User: What surface does this minibinder cover on its target, a DNA-directed DNA polymerase from Neisseria?

Target sequence: MIVASRWPLLEKVFLRFGMPVAVVDLESTGGNLYEDRVTEVALVKFEQGRVVRHEWLVNPQKPIPQFVAGLTGISDGMVADAPVFAEIAGELFSVLKGCVLVAHNSRFDYTFLKHEFHRAGIGFSSPALCSVQLSRCLYPQFYKHSLDSIIERLGIVVEDRHRAMADVSALCDYLEYSLSEHGVEEWIRQCFRLMNPKPLPAALPERLREQLYGLPDGMGVLACFDGGGKVNYIGTFERVYSEVSALLDSGKAPFDWCNTEEVRFFPHWAGCMPIRLKRNWSGIMGWIVTYLPKICLKHLRPSGLKKVQTAY

Starting binder: DDELDELYDQLLALAVSFLEEMHDLMTQFMNTDDPEEREELYRRMDQVMDYYPPRFEDLIDQIEEYRERNR

This is the structural model for those sequences.
């Protein structure tokens, strides 16, 4: 017997995104994006008309505060024998790569994923859609847009057996409902307007697209190479994927991406370096920015070609 | 201008060389807790940070001399 689709409108409409969509929820040891660790990952992936559920319990390698365990229902005992994030990272990356990441407060989930992948040695970048922002846009008449408020307002039935998966399912129910109320064209328009980071253009070569999704979306230097291995662009970014995707989306990329075969990313190490090394790093980067007008001087430093003092 | 473009290409290549050397060393540094290994990596990073500034300065001087000569 074939089971009826739970989210038939989302299944159809997400096909029009031109890429897979992952609706995600994370549980963690707390709300500190730099010190806390993931304890549970749940997602529903929409791809080519299929809907697949994924979930992992994760050993965070640190104690779960009792207050947090009470809120999430995830205790130290539950995660003691679970894999650490590094052990699931390859599989999770394979599932998420090339998806639009949808989460209720996507800044939280996207940032946690970036940091966990980084600890596992994996660069991760993704377009992302915040369903809180979408909710505020579609329903400005309501004051509260938390998932709990939405569940209560709509009478969404949530059973307590999957914690994060229950929240993902409820979020998908809400997205389905909102789509039925606002029509396809307006709903899609608002989704793409609100995406941050932006999706990559469909015309971008697949090899370059794959490399951009593998970037750690953080501060550093991006170098771009042509087919002969010649560097033809260097740019400094605070969030490399977020900024490059925005430039591509707006048609303002500072060089011809069609002739780019390879990218390499050099993260900003300043927080880990001795003070002396930090000064030399800043001096060398000042020279690069000053004397490479083909690099995004307009993008990164509005002061232009001002003289830069070397550390030495 | 072909000559100025070549100088900029050399500056780009030098910058990539520096970034790759530092990235390799910092990656090794972040993947070890051994104090003796970390001290050796600091020493190697310090050598890289001494090597590149004179070479950047030389190339920048060439660029500035060209621009003055062809104003």
């Amino acid at each position: 017997m074939i089971v009826a689709s739970r989210w038939p409108l989302l299944e159809k409409v997400f096909l029009r995104f031109g890429m897979p969509v992952a609706v995600v929820d994370l549980e963690s040891t707390g709300g500190n994006l730099y010190e806390d660790r993931v304890t549970e990952v749940a997602l529903v992936k929409f791809e080519q008309g299929r809907v697949v559920r994924h979930e992992w319990l994760v050993n965070p390698q640190k104690p779960i505060p009792q207050f947090v365990a009470g809120l999430t229902g995830i205790s130290d005992g539950m995660v003691a024998d679970a894999p650490v994030f590094a052990e699931i990272a390859g599989e999770l990356f394979s599932v998420l790569k090339g998806c639009v990441l949808v989460a209720h407060n996507s800044r939280f989930d996207y940032t946690f994923l970036k940091h966990e992948f980084h600890r596992a040695g994996i660069g991760f970048s993704s377009p992302a859609l915040c369903s809180v922002q979408l909710s505020r846009c579609l329903y400005p008449q309501f004051y509260k847009h938390s998932l709990d408020s939405i569940i209560e307002r709509l009478g969404i039935v949530v059973e307590d057996r999957h914690r994060a998966m229950a929240d993902v399912s409820a979020l998908c129910d809400y997205l389905e409902y909102s789509l039925s109320e606002h029509g396809v064209e307006e709903w899609i328009r608002q989704c793409f307007r609100l995406m941050n980071p932006k999706p990559l253009p469909a015309a971008l070569p697949e090899r370059l697209r794959e490399q951009l999704y593998g970037l750690p979306d953080g501060m550093g230097v991006l170098a771009c190479f042509d087919g002969g291995g010649k560097v033809n662009y260097i740019g400094t970014f605070e969030r490399v994927y977020s900024e490059v995707s925005a430039l591509l989306d707006s048609g303002k990329a500072p060089f011809d991406w069609c002739n780019t075969e390879e990218v390499r990313f050099f993260p900003h190490w300043a927080g880990c370096m001795p003070i002396r090394l930090k000064r030399n790093w800043s001096g060398i980067m000042g020279w690069i920015v000053t004397y490479l007008p083909k690099i995004c001087l307009k993008h990164l430093r509005p002061s232009g070609l001002k003289k830069v003092q070397t550390a030495y | 201008d072909d000559e100025l473009d070549e100088l900029y290409d050399q500056l780009l290549a030098l910058a990539v060389s520096f970034l790759e050397e530092m990235h390799d060393l910092m990656t090794q540094f972040m993947n070890t807790d051994d104090p003796e290994e970390r001290e050796e990596l600091y020493r190697r990073m310090d050598q890289v940070m001494d090597y590149y500034p004179p070479r950047f300065e030389d190339l920048i001087d060439q660029i500035e001399e060209y621009r003055e000569r062809n104003r």

Model: Its two helices cover a largely hydrophobic patch: a helical stretch bearing Trp281, Ile288 and Tyr291, neighboring strands bearing Phe225 and Phe266, and adjoining loops. Lysines and arginines line the rim. Residues numbered above 200 are the target's, and the rest are the binder's. All structures and outcomes here come from a prediction model, not from measurement. Each candidate is compared with the parent, the best design so far.

User: What happens with phenylalanine in place of Val16 and tryptophan in place of His23? Val16 rests on Phe225, Val231 and Ile234, and His23 on Phe266, Pro267 and Trp269.

Model: Predicted affinity falls, so the starting design remains the parent. Phe16 trades Ile234 for Ala223 and Phe266, while Trp23 finds no new partners. The extra bulk may fit poorly, though either mutation could be responsible.

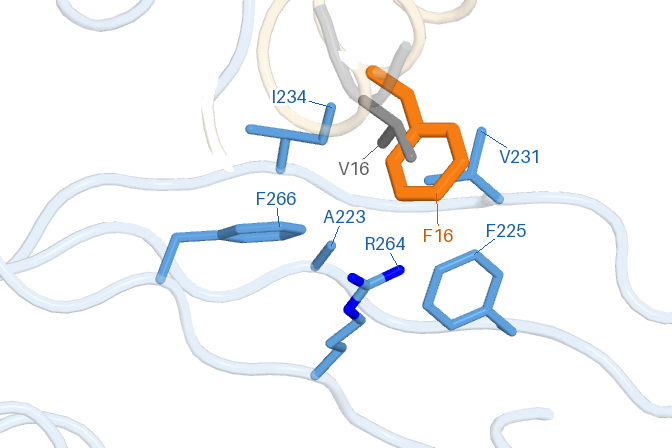
Phenylalanine in place of Val16 near Phe225, Val231 and Phe266, with the old side chain gray, the new one orange and target residues blue. Dashes in these pictures mark polar contacts in a single prediction; only those that persist from model to model count as bonds in the text.

User: And glutamate in place of Tyr8, with phenylalanine in place of Met49? Tyr8 touches Pro293, while Met49 meets Leu277, Asn280 and Trp281.

Model: This candidate comes out ahead in the prediction and becomes the parent. Glu8 touches Ile295, forms a salt bridge with Lys298 and hydrogen-bonds to His299. Phe49 keeps methionine's partners and adds Ile284. Both charge pairing and broader packing could contribute.

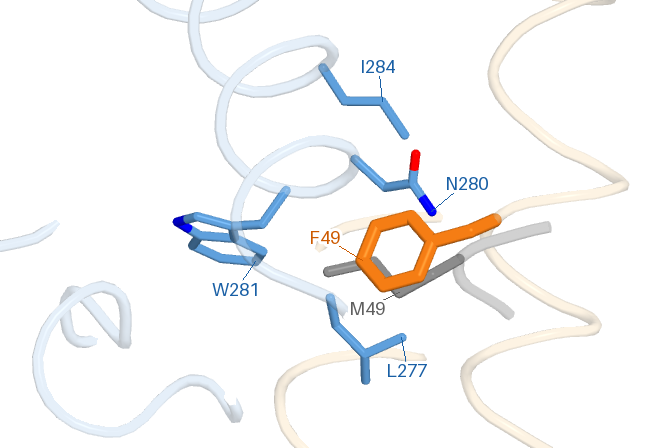
Phenylalanine in place of Met49, beside Leu277, Asn280, Trp281 and Ile284.

User: What about alanine in place of that Glu8, and valine in place of Asp9, which pairs with Lys230?

Model: The predicted effect is negative, and both are dropped. Ala8 only grazes Ile295, as Val9 does Lys230. Losing two salt bridges at the rim is the likely cost.

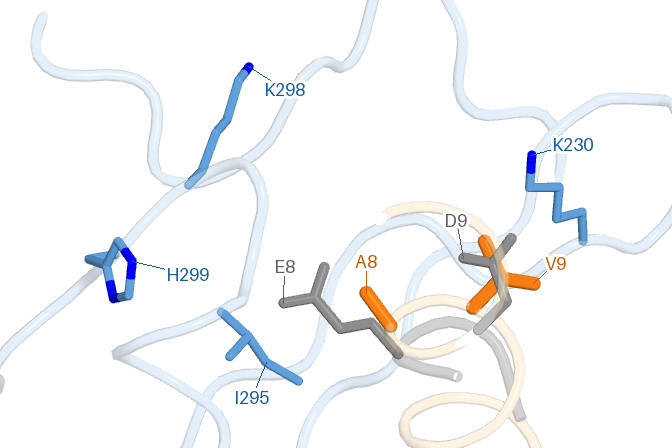
Alanine in place of Glu8 and valine in place of Asp9, near Lys230, Ile295 and Lys298.

User: Suppose we put arginine in place of Glu8, the partner of Lys298, and methionine in place of Glu39, which just brushes Arg276?

Model: The pair is predicted to be neutral, so the parent stays. Arg8 lies against Ile295 and hydrogen-bonds to its backbone, while Met39 makes no lasting contact. The Lys298 bridge seems replaceable, perhaps by another long polar side chain that reaches Ile295.

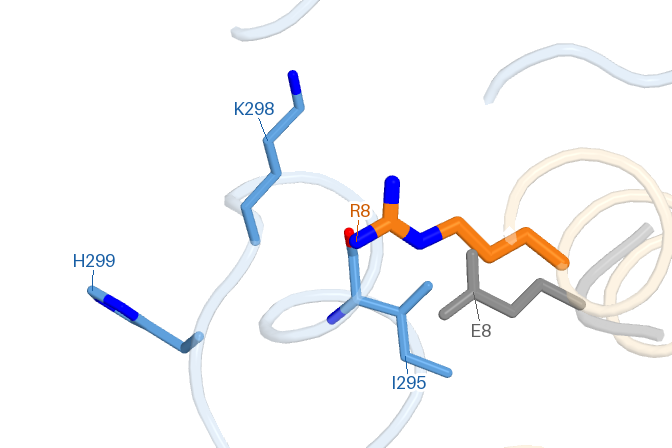
Arginine in place of Glu8, near Ile295, Lys298 and His299.

User: How about aspartate in place of His23, with methionine in place of Phe49? His23 now touches Phe266 and Pro267, and Phe49 spans Leu277, Asn280, Trp281 and Ile284.

Model: Predicted affinity holds about level, and neither is kept. Asp23 retains Phe266 and hydrogen-bonds to Trp269. Met49 loses Leu277 and Ile284 but gains Met273 and a backbone hydrogen bond with Asn280. A gain at one position could be masking a loss at the other.

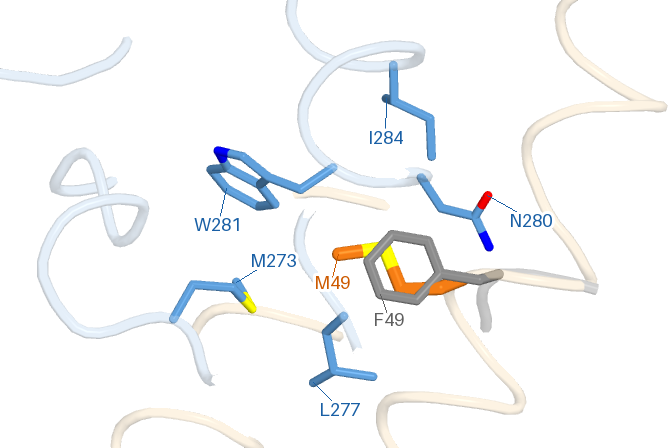
Methionine in place of Phe49, among Met273, Leu277, Asn280, Trp281 and Ile284.

User: What of isoleucine in place of Leu19 and tyrosine in place of Arg67? Leu19 sits among Val221, Phe266 and Ile288, and Arg67 lies near the like-charged Lys298.

Model: They are predicted to destabilize the complex greatly and are discarded. Ile19 keeps Phe266 and meets Met285 but loses Val221 and Ile288, while Tyr67 touches Leu297. Isoleucine branches closer to the backbone and may fill this pocket less well, although the tyrosine could share the blame.

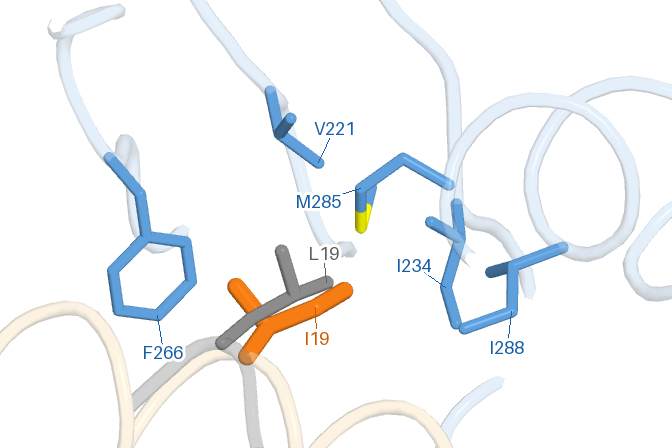
Isoleucine in place of Leu19, with Val221, Phe266, Met285 and Ile288.

User: And asparagine in place of His23, next to Phe266 and Pro267, with tyrosine in place of Phe29, which rests on Pro274?

Model: Predicted affinity rises, making this the new parent. Asn23 keeps Phe266 and hydrogen-bonds to Trp269, as aspartate does, while Tyr29 stays on Pro274. A compact polar side chain may suit position 23, but its contribution cannot be separated from the tyrosine's.

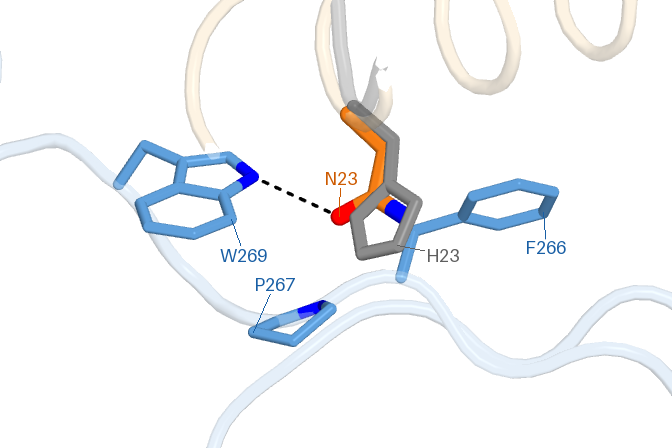
Asparagine in place of His23, beside Phe266, Pro267 and Trp269.

User: What does arginine do in place of both Glu6 and Pro53? Glu6 has no stable target contact, whereas Pro53 lies against Ile284 and Trp287.

Model: The prediction shows little change, and the parent stands. Arg6 also stays clear of the target. Arg53 keeps Trp287 and exchanges Ile284 for a hydrogen bond to Asn280, possibly an even trade.

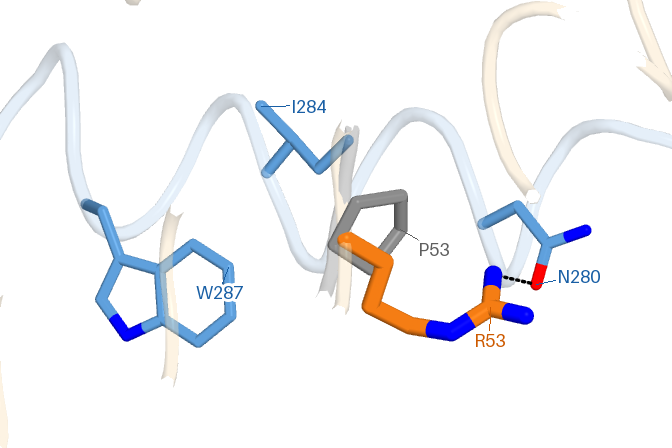
Arginine in place of Pro53, near Asn280, Ile284 and Trp287.

User: And glutamine in place of Met22, with histidine in place of Ile63? Met22 contacts Met273 and Trp281, and Ile63 hardly reaches Tyr291.

Model: This candidate is about even with the parent in the prediction and is set aside. Gln22 hydrogen-bonds to Trp281. His63 touches Tyr291 and Ile295, hydrogen-bonding to the tyrosine. These gains may merely offset packing lost at binder positions 11, 18, 22 and 26.

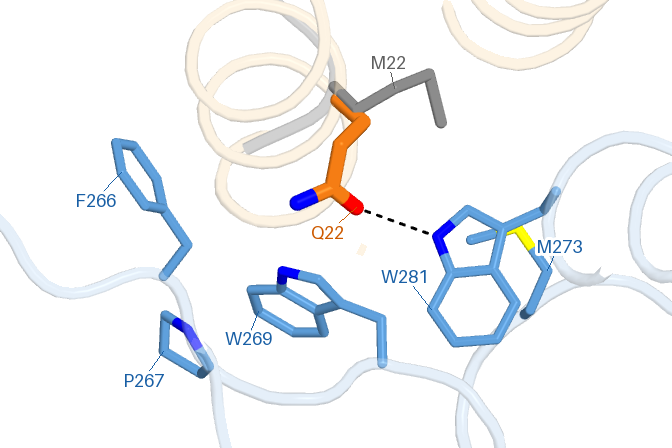
Glutamine in place of Met22, near Met273 and Trp281.

User: What about phenylalanine in place of Leu11 and glutamate in place of Tyr42? Leu11 touches Tyr291 and Leu292, while Tyr42 covers Pro274, Arg276 and Leu277.

Model: The combination is predicted to be beneficial and becomes the parent. Phe11 spreads across Ile288, Tyr291 and Ile295. Glu42 keeps Pro274 and forms a salt bridge with Arg276, as Asp46 now does too. A ring on the hydrophobic helix face and an acid at the basic rim are both plausible contributors.

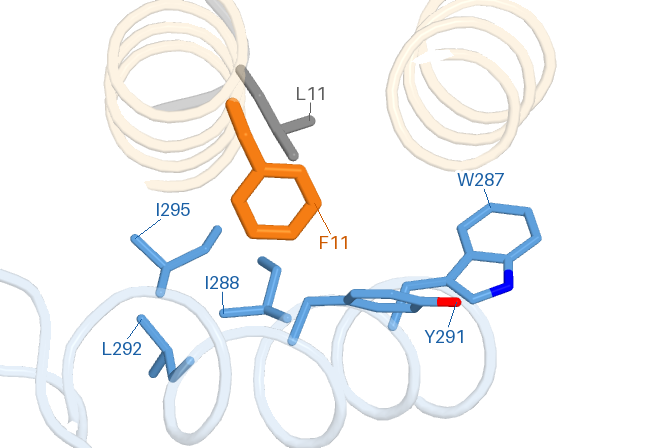
Phenylalanine in place of Leu11, by Ile288, Tyr291, Leu292 and Ile295.

User: How does aspartate fare in place of Leu12, with threonine in place of Phe49? Leu12 nestles against Val231, Ile234 and Ile295, and Phe49 reaches Met273, Leu277, Asn280, Trp281 and Ile284.

Model: Predicted affinity falls sharply, so neither is retained. Asp12 sits against Val231, Ile234 and Pro293, where shielding a charge from water is probably costly. Thr49 reaches only Asn280, giving up the ring's hydrophobic partners.

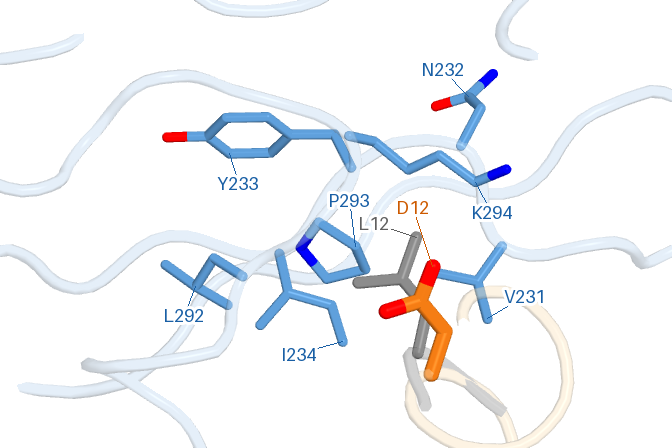
Aspartate in place of Leu12, near Val231, Ile234 and Pro293.

User: And methionine in place of that same Phe49, with lysine in place of Arg67, which now leans on Lys294?

Model: It comes out behind in the prediction, leaving the parent unchanged. Met49 holds only Asn280 and Trp281. Lys67 no longer nestles against Lys294, yet their like charges remain close. Reduced packing at 49 is a plausible cause, and Asp23 may have compensated for it in the earlier methionine candidate.

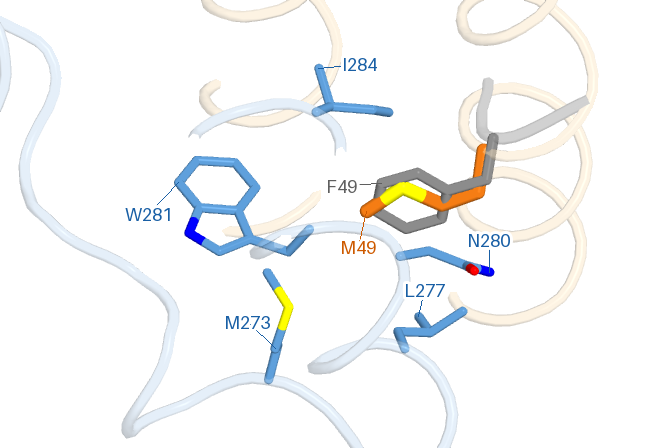
Methionine in place of Phe49, with Met273, Leu277, Asn280, Trp281 and Ile284.

User: What about phenylalanine in place of Glu20 and tryptophan in place of Ile60? Glu20 pairs with Arg264 and touches Phe266, while Ile60 lies on Trp287 and Tyr291.

Model: These are predicted to be deleterious and are not adopted. Phe20 contacts Phe225, Arg264 and Phe266, and Trp60 adds Lys294. However, the salt bridge disappears and binder residues 11, 12 and 53 lose contacts, suggesting that the large rings disturb the fit.

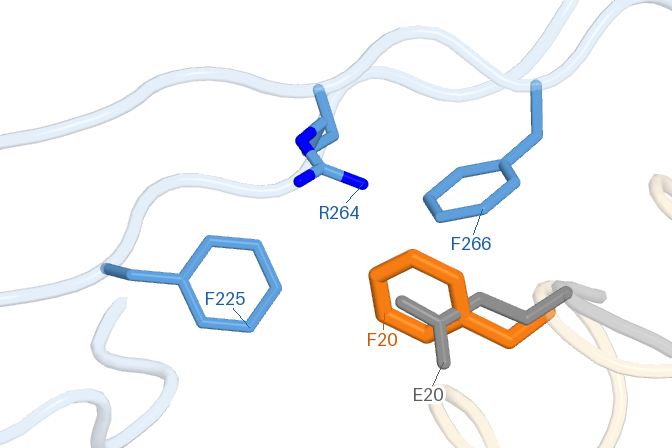
Phenylalanine in place of Glu20, beside Phe225, Arg264 and Phe266.

User: And methionine in place of Phe18, which touches Trp281, Ile284 and Ile288, with leucine in place of Ile60, on Trp287 and Tyr291?

Model: The predicted effect is negative, so the parent is kept. Met18 loses Trp281. Leu60 has the same partners as isoleucine, but Glu64 loses its hydrogen bond to Tyr291. The missing aromatic contact may matter, as may subtle repacking around position 60.

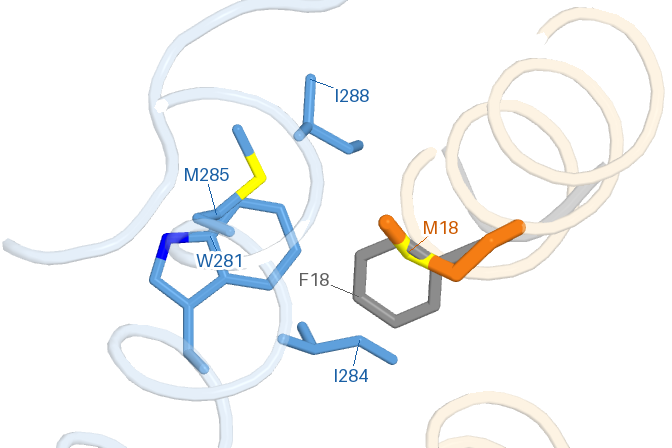
Methionine in place of Phe18, near Trp281, Ile284 and Ile288.

User: What happens with glycine in place of Leu19 and aspartate in place of Glu64? Leu19 now touches Val221, Phe266 and Met285, and Glu64 both lies against Tyr291 and hydrogen-bonds to it.

Model: This candidate comes out far behind in the prediction and is dropped. Gly19 scarcely reaches Phe266, and Asp64 keeps only the hydrogen bond. Glycine probably leaves a cavity and may loosen the helix, though the shorter acid could add to the loss.

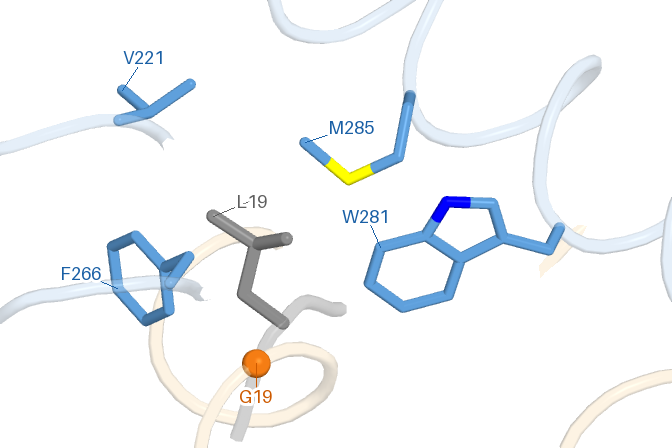
Glycine in place of Leu19, near Val221, Phe266 and Met285.

User: Which design is best overall?

Model: The one carrying Glu8, Phe11, Asn23, Tyr29, Glu42 and Phe49. It comes out far ahead of the start in the prediction, with a confidently modelled interface.

Final binder: DDELDELEDQFLALAVSFLEEMNDLMTQYMNTDDPEEREELERRMDQVFDYYPPRFEDLIDQIEEYRERNR

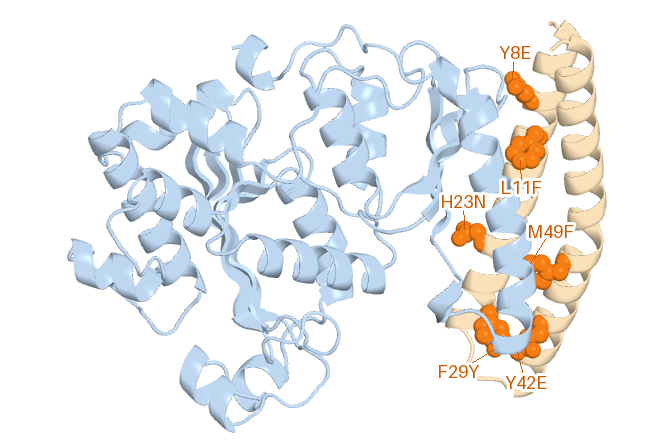
The whole final complex, with the target pale blue, the binder pale orange and side chains that differ from the start as orange spheres.

User: So what does this target want from a binder?

Model: The mutations come in pairs, so individual preferences are inferences. The predictions favor phenylalanines at binder positions 11, 18 and 49, along the helical face running from Leu277 to Ile295. Toward the strands, they favor aliphatic side chains: Leu12 and Val16 by Val231 and Ile234, and Leu19 by Val221 and Phe266. Ile60 suits Trp287 and Tyr291.

At the edges, they favor a compact hydrogen-bonding residue at 23 for Trp269, and acids at 9, 20 and 42 facing Lys230, Arg264 and Arg276. Position 8 accepts glutamate or arginine. They disfavor a charge at 12, shrinking or reshaping Leu19, a small residue at 49, stripping several rim salt bridges, and adding bulky rings together at 16 and 23 or at 20 and 60.